# Side-chain swaps in an antibody Fv against a DUF2188 domain-containing protein

The target was a DUF2188 domain-containing protein from Gammaproteobacteria, or possibly one domain of it: MGFDQKGFLVFRVKQGNAGKWNVMEAGIEKPLASFDTQKDAIEYAHDLGSTKNGSKLEIFNERGVQIAEVDTTSSPRRE

The starting Fv, with its heavy chain (HC) and light chain (LC) each numbered sequentially: VH: QVQLQQPGSELVRPGASVKLSCKASGYSLETQLLHWVKQRPGQGLEWIGNIMPLLGIINYNEKFKRKATLTVDTSSNTAYMELSSLTSEDSAVYFCTVGVMGYWGQGTSVTVSS VL: DVVMTQTPLSLPVSLGDQASISCRSSQSLLFQDGKNYLHWYLQKPGQSPKLLIYKASNRFSGVPDRFSGSGSGTDFTLKISRVEAEDLGVYFCSQSLENPITFGGGTKLEIK

The two are predicted to dock like this:
Amino acid sequence: MGFDQKGFLVFRVKQGNAGKWNVMEAGIEKPLASFDTQKDAIEYAHDLGSTKNGSKLEIFNERGVQIAEVDTTSSPRRE
Amino acid sequence: QVQLQQPGSELVRPGASVKLSCKASGYSLETQLLHWVKQRPGQGLEWIGNIMPLLGIINYNEKFKRKATLTVDTSSNTAYMELSSLTSEDSAVYFCTVGVMGYWGQGTSVTVSS
Amino acid sequence: DVVMTQTPLSLPVSLGDQASISCRSSQSLLFQDGKNYLHWYLQKPGQSPKLLIYKASNRFSGVPDRFSGSGSGTDFTLKISRVEAEDLGVYFCSQSLENPITFGGGTKLEIK
């Protein structure tokens, strides 16, 4: 899962080598998973982060620019 | 680069609704977290809410939950905000913004005319 | 909601002066990742806000190095080392740690 047992983790979706999309933990170079599409990587990272209270998901585009920052808690925020 | 196109102005009657558009170019809104922000003349900025279609995320500031409805048409890459039951307090400039609020549209000036 | 308080409300300067703008939050903006979720914007008359500094101290793309941000927790500062005419306008801080995203009331940087 992640290294932090307190439930506050930052996950990142970034494009890596050969056009693959990596799911990363902040501060760790080795990807947790790799996917052919950004959408699959985002969905995986969101599902992973939703098991953690207060986790964040940072999403980057193919140019390496951050395009989103999403709270990934399992509890709904105001709807 | 990333561009967000908004109409310059809308003139609407009290009690009516208006649907504001924000057309994106440069990348897809499906995987974007797009925010809407209100600014009344000479006043500060108020966050209305955000939307991310891929994850089914829609968040509203409680103050605007009964006022604003956020949608995205992914086929036209256009975000919409519908404002209902308009009053003079809704006269403002409304911005859309993406890229962790780093890229902003030029804003739509809504005037609610008695 | 996290309340963001800016001071001063108005900051008259001469061109070439250093300017300093303060932003205080009602709760800490420091997240477990060691980053402060505090951002600075400039809005020139008739324009949309422009991001200057994100996460307290990082300059956004294209922002001149005369802009710098500092601070942590609840106290943050934006500094402009040598004010130019193009820097005039209203500066806002914001926080993105907790929804709703909230903004400071603004600081108008204007000529004496």

All structures here were computed models of the complex, and all binding outcomes were predictions drawn from them rather than measurements.

## HC isoleucine 57 to lysine

The first mutant, HC isoleucine 57 to lysine in CDR-H2, was predicted to reduce affinity relative to the starting Fv. Isoleucine had only grazed target His46 and Val70, while lysine packed against both. However, the pose shifted and HC Leu55 lost its packing on target Glu43, which may have cost more than the new contacts returned.

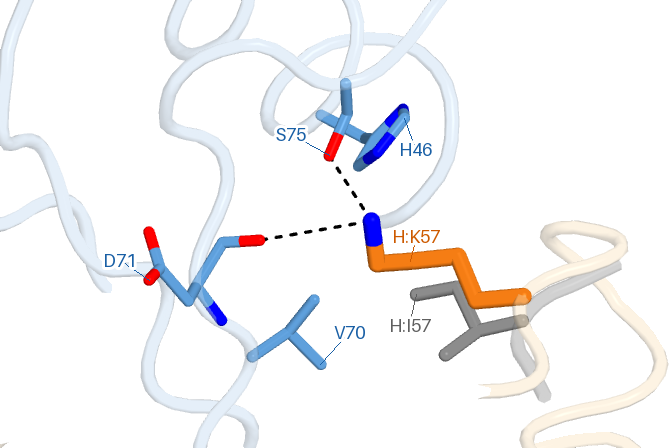
HC isoleucine 57 to lysine, with the old side chain gray, the new one orange, and target His46, Val70, Asp71 and Ser75 blue. These views use one predicted model apiece and draw its polar contacts as dashes; the text counts only contacts that most of the models share.

## HC glutamate 30 to glutamine

After swapping HC glutamate 30 to glutamine, the Fv was expected to bind less readily. This CDR-H1 glutamate had formed a salt bridge with target Lys39, which the similarly sized but neutral glutamine only brushed. The pose moved, and HC Leu55 again came off target Glu43. The negative charge seemed to matter.

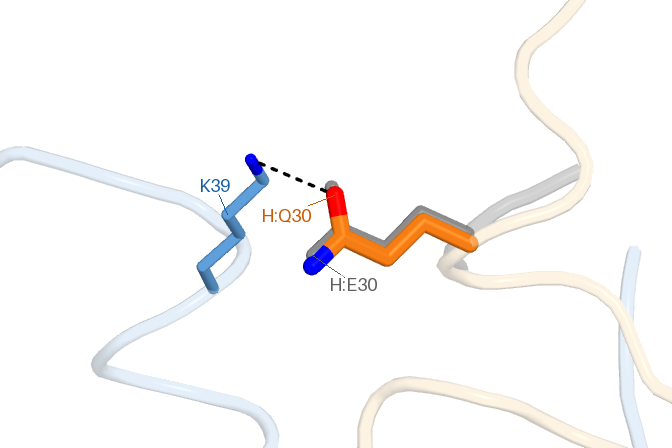
HC glutamate 30 to glutamine, beside target Lys39.

## HC leucine 55 to tyrosine

Introduced into the current lead, still the starting Fv, HC leucine 55 to tyrosine produced a large predicted loss in binding. The CDR-H2 leucine had rested on Ile42, Glu43 and His46 of the target's helix. The mutant could not be placed reliably, so my guess that the ring was too bulky had no contacts to confirm it.

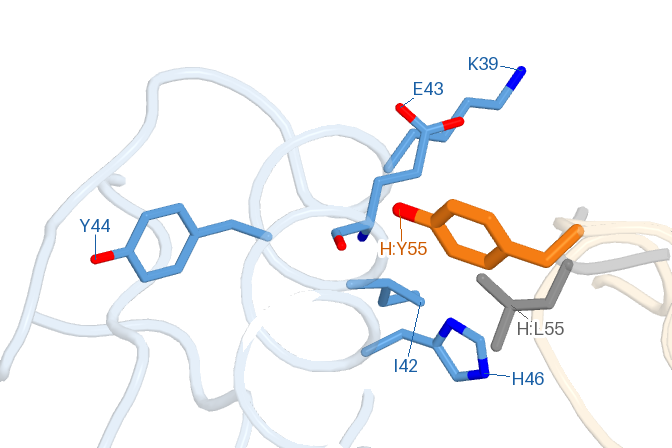
HC leucine 55 to tyrosine, laid onto the earlier pose with target Lys39, Ile42, Glu43, Tyr44 and His46.

## HC leucine 33 to isoleucine

With HC leucine 33 to isoleucine, the Fv was predicted to hold the target less firmly. In CDR-H1, leucine had skimmed the target's strand from Ile67 to Val70. Isoleucine settled on target Ala68, and LC Tyr37 gained a hydrogen bond to target Glu58. These apparent gains did not explain the result.

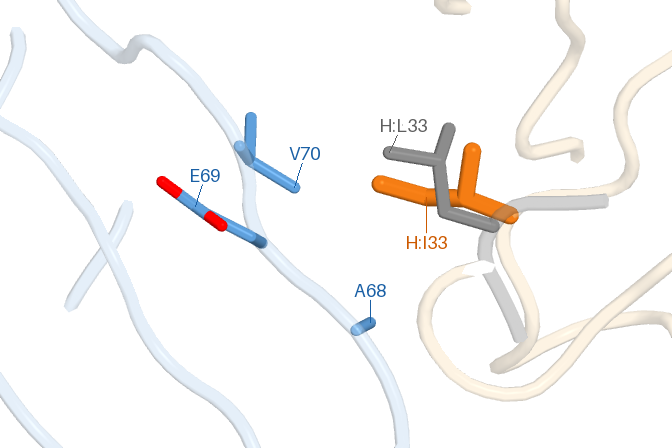
HC leucine 33 to isoleucine, with target Ala68, Glu69 and Val70.

## HC leucine 33 to asparagine

HC leucine 33 to asparagine was modelled as binding more tightly than the current lead. In place of leucine's glancing contacts, asparagine hydrogen-bonded to the backbone of target Glu69 and packed against target Val70.

An exposed strand can offer backbone groups that an amide pairs with and that leucine and isoleucine side chains cannot use. That probably explained the difference. This mutant became the current lead, and all later mutants carried HC Asn33.

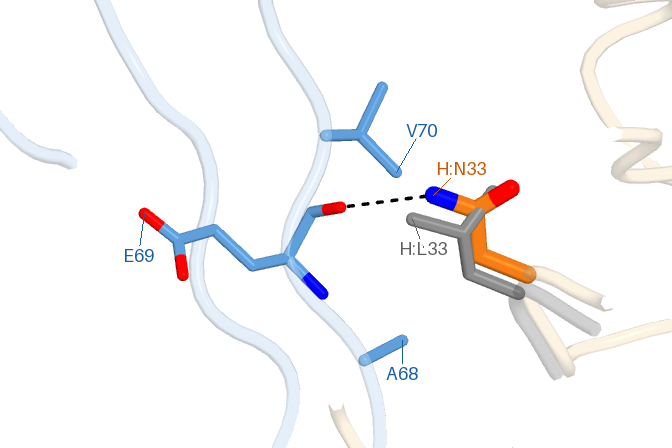
HC leucine 33 to asparagine, with target Ala68, Glu69 and Val70.

## HC leucine 55 to tyrosine

Repeated in the new lead, HC leucine 55 to tyrosine was predicted to reduce affinity sharply. Leucine had still been lying against target Ile42, Glu43 and His46, and tyrosine again left the pose uncertain. The swap at HC position 33 apparently made a large ring no easier to accommodate.

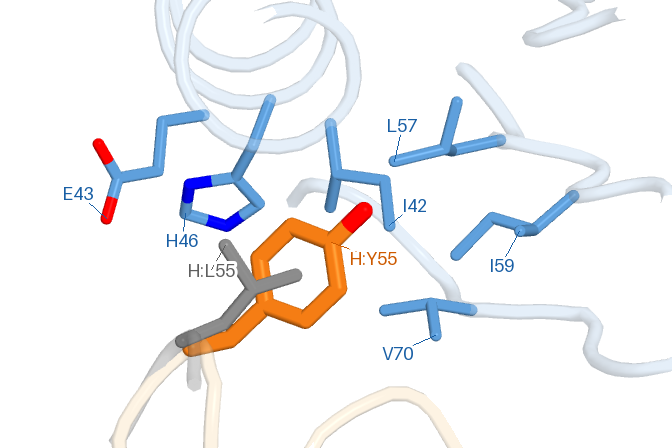
HC leucine 55 to tyrosine, laid onto the earlier pose with target Ile42, Glu43, His46, Leu57, Ile59 and Val70.

## HC leucine 54 to glutamate

Changing HC leucine 54 to glutamate gave an Fv expected to bind far less readily. This CDR-H2 leucine had covered target Lys39, Ile42 and Glu43, and no dependable pose emerged without it. Although Lys39 offered a positive charge, the carboxylate would presumably also have faced hydrophobic Ile42 and negative Glu43.

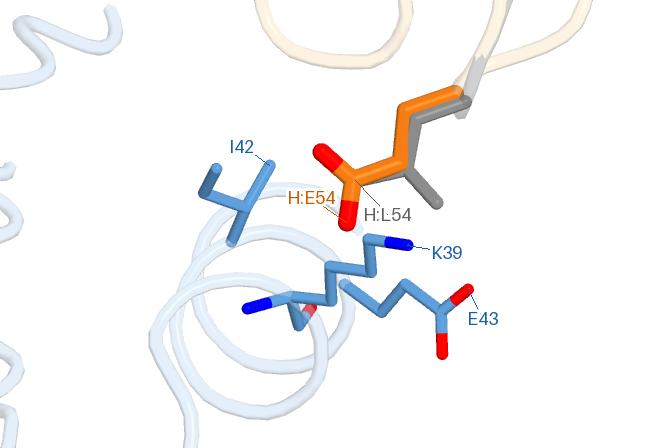
HC leucine 54 to glutamate, laid onto the earlier pose with target Lys39, Ile42 and Glu43.

## HC leucine 55 to isoleucine

In the current lead, HC leucine 55 to isoleucine caused a large loss in computed binding. Isoleucine kept the packing on target His46 but gave up Ile42 and Glu43. It matches leucine in size but branches closer to the backbone. Together with the tyrosine mutants, this suggested that the helix needed leucine's shape as well as its hydrophobicity.

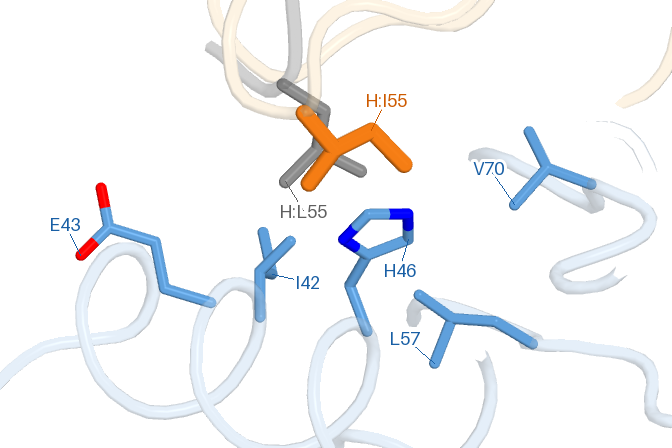
HC leucine 55 to isoleucine, with target Ile42, Glu43, His46, Leu57 and Val70.

## HC isoleucine 57 to glycine

With HC isoleucine 57 to glycine, the predicted hold on the target was much weaker. In the current lead, isoleucine packed against target Val70, whereas the mutant had no trustworthy pose. Glycine removed that hydrophobic surface and may also have loosened CDR-H2.

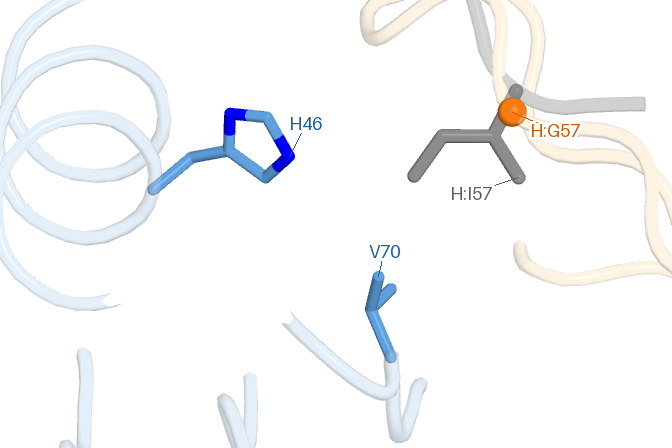
HC isoleucine 57 to glycine, with target His46 and Val70.

## LC leucine 97 to tyrosine

LC leucine 97 to tyrosine came out looser than the current lead in the prediction. The CDR-L3 leucine had made only faint contact with target Lys56 and Asp71, while tyrosine showed a backbone hydrogen bond with Lys56. The contacts gave no clear reason for the drop.

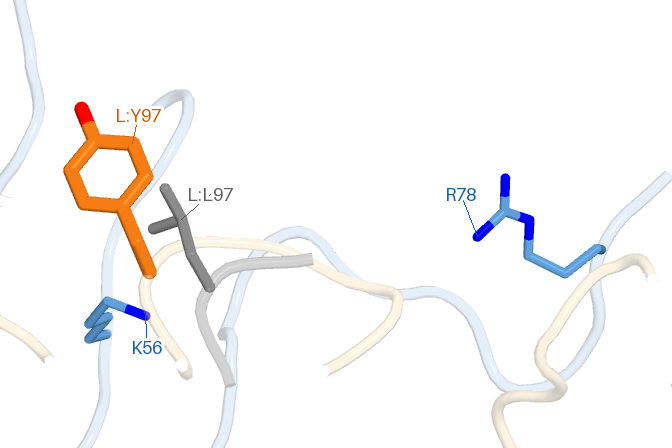
LC leucine 97 to tyrosine, with target Lys56 and Arg78.

## HC glycine 99 to tryptophan

HC glycine 99 to tryptophan was predicted to be strongly affinity-reducing. This CDR-H3 glycine had sat just within reach of target Gln66 and Ile67. The mutant's placement was unreliable, plausibly because such a large side chain crowded the strand or distorted the loop.

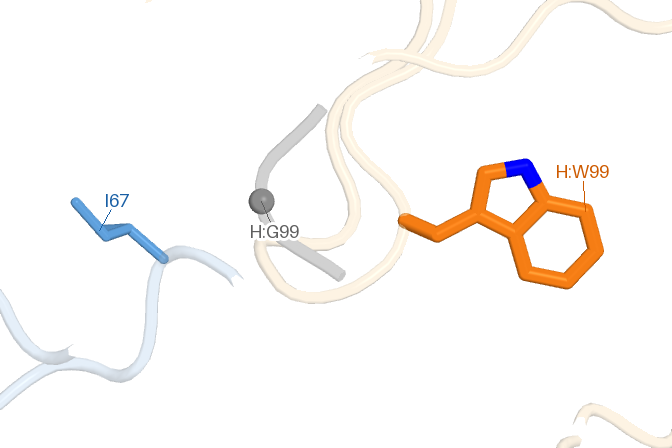
HC glycine 99 to tryptophan, laid onto the earlier pose with target Ile67.

## HC glutamate 30 to arginine

After swapping HC glutamate 30 to arginine, the Fv was expected to bind much less readily. The swap removed the salt-bridge partner of target Lys39, and the model found no convincing pose. Neutralizing this charge had hurt and reversing it hurt more, consistent with a need for an acid opposite that lysine.

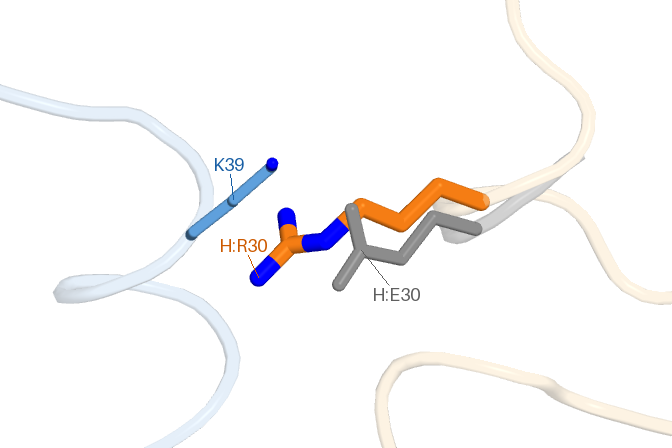
HC glutamate 30 to arginine, laid onto the earlier pose with target Lys39.

## HC glycine 99 to threonine

Introduced into the current lead, HC glycine 99 to threonine produced a predicted loss in binding. Like glycine, threonine only brushed target Gln66 and Ile67, so the contacts did not account for it. The penalty was milder than tryptophan's, which would fit either limited room or a loop shape that favored glycine.

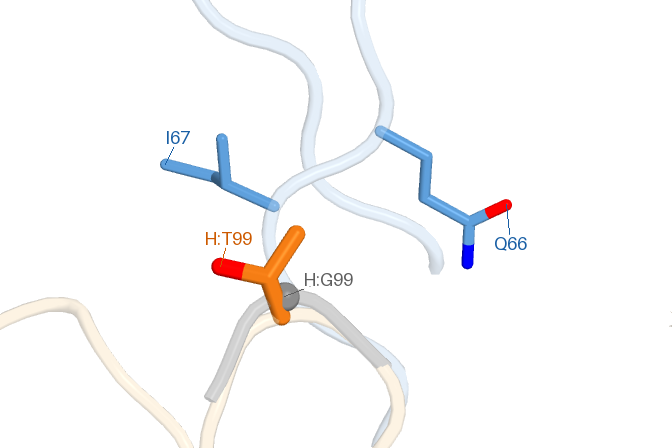
HC glycine 99 to threonine, with target Gln66 and Ile67.

## LC serine 96 to isoleucine

With LC serine 96 to isoleucine, the Fv was predicted to hold the target more firmly. The CDR-L3 serine had grazed target Lys56, and isoleucine added only a light touch on target Glu69. Elsewhere, HC Gln32 gained a hydrogen bond to the backbone of target Ile67.

The benefit may therefore have been indirect, with the larger side chain helping to seat the neighboring loops. This mutant became the current lead.

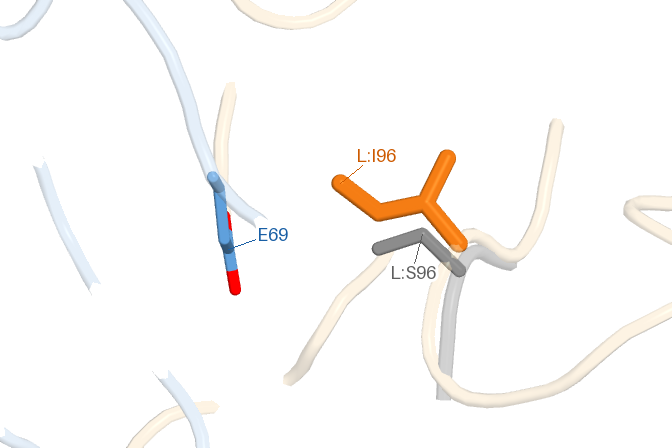
LC serine 96 to isoleucine, beside target Glu69.

## LC aspartate 33 to asparagine

LC aspartate 33 to asparagine was modelled as binding more loosely than the current lead. The CDR-L1 aspartate had packed on target Val10, close to the like charge of target Glu58. Asparagine kept the packing and removed that charge pairing, while LC Tyr37 gained a hydrogen bond to target Glu69 and LC Lys55 gained one to target Gln66. These changes looked favorable and left the outcome unexplained.

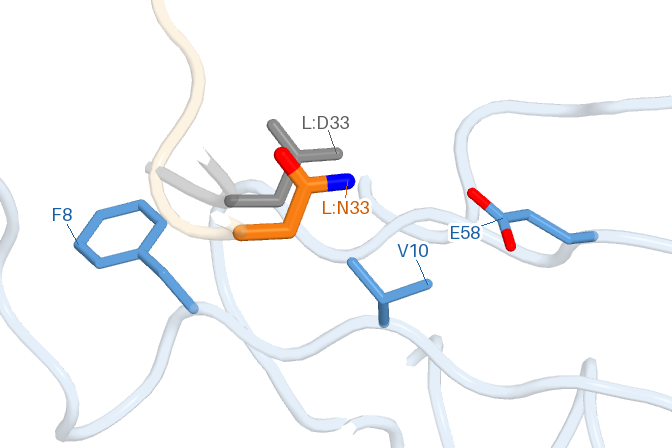
LC aspartate 33 to asparagine, with target Phe8, Val10 and Glu58.

## The final design and the target's preferences

The best design combined HC leucine 33 to asparagine with LC serine 96 to isoleucine: VH: QVQLQQPGSELVRPGASVKLSCKASGYSLETQNLHWVKQRPGQGLEWIGNIMPLLGIINYNEKFKRKATLTVDTSSNTAYMELSSLTSEDSAVYFCTVGVMGYWGQGTSVTVSS VL: DVVMTQTPLSLPVSLGDQASISCRSSQSLLFQDGKNYLHWYLQKPGQSPKLLIYKASNRFSGVPDRFSGSGSGTDFTLKISRVEAEDLGVYFCSQILENPITFGGGTKLEIK

It was predicted to bind far better than the starting Fv, although confidence in its modelled interface was only moderate.

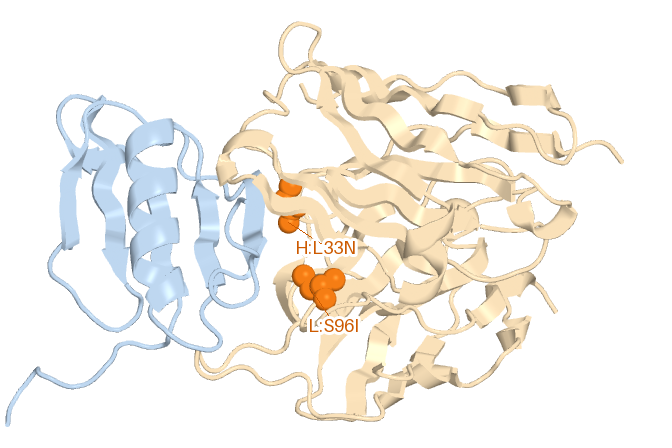
The final complex, with the target pale blue, the Fv pale orange, and HC Asn33 and LC Ile96 as orange spheres.

Against the target's helix, the predictions favored an acid at HC position 30 opposite Lys39, and leucines at HC positions 54 and 55 over the patch formed by Lys39, Ile42, Glu43 and His46. Along the target's strand from Ile67 to Val70, they favored backbone hydrogen bonds from HC Asn33 and possibly HC Gln32, with hydrophobic HC Ile57 against Val70. Nearby, they preferred glycine at HC position 99 and isoleucine at LC position 96.

The final model also had LC Lys55 forming salt bridges with target Glu58 and Glu69, LC Phe31 resting on target Leu9, Val10 and Lys56, and HC Val100 lying along the strand. No swap tested those positions.

The predictions argued against neutralizing or reversing HC Glu30, putting an acid at HC Leu54, reshaping HC Leu55, replacing HC Ile57 with lysine or glycine, and enlarging HC Gly99. They also favored keeping LC Asp33 and LC Leu97, where the swaps tried added hydrogen bonds yet lowered predicted affinity.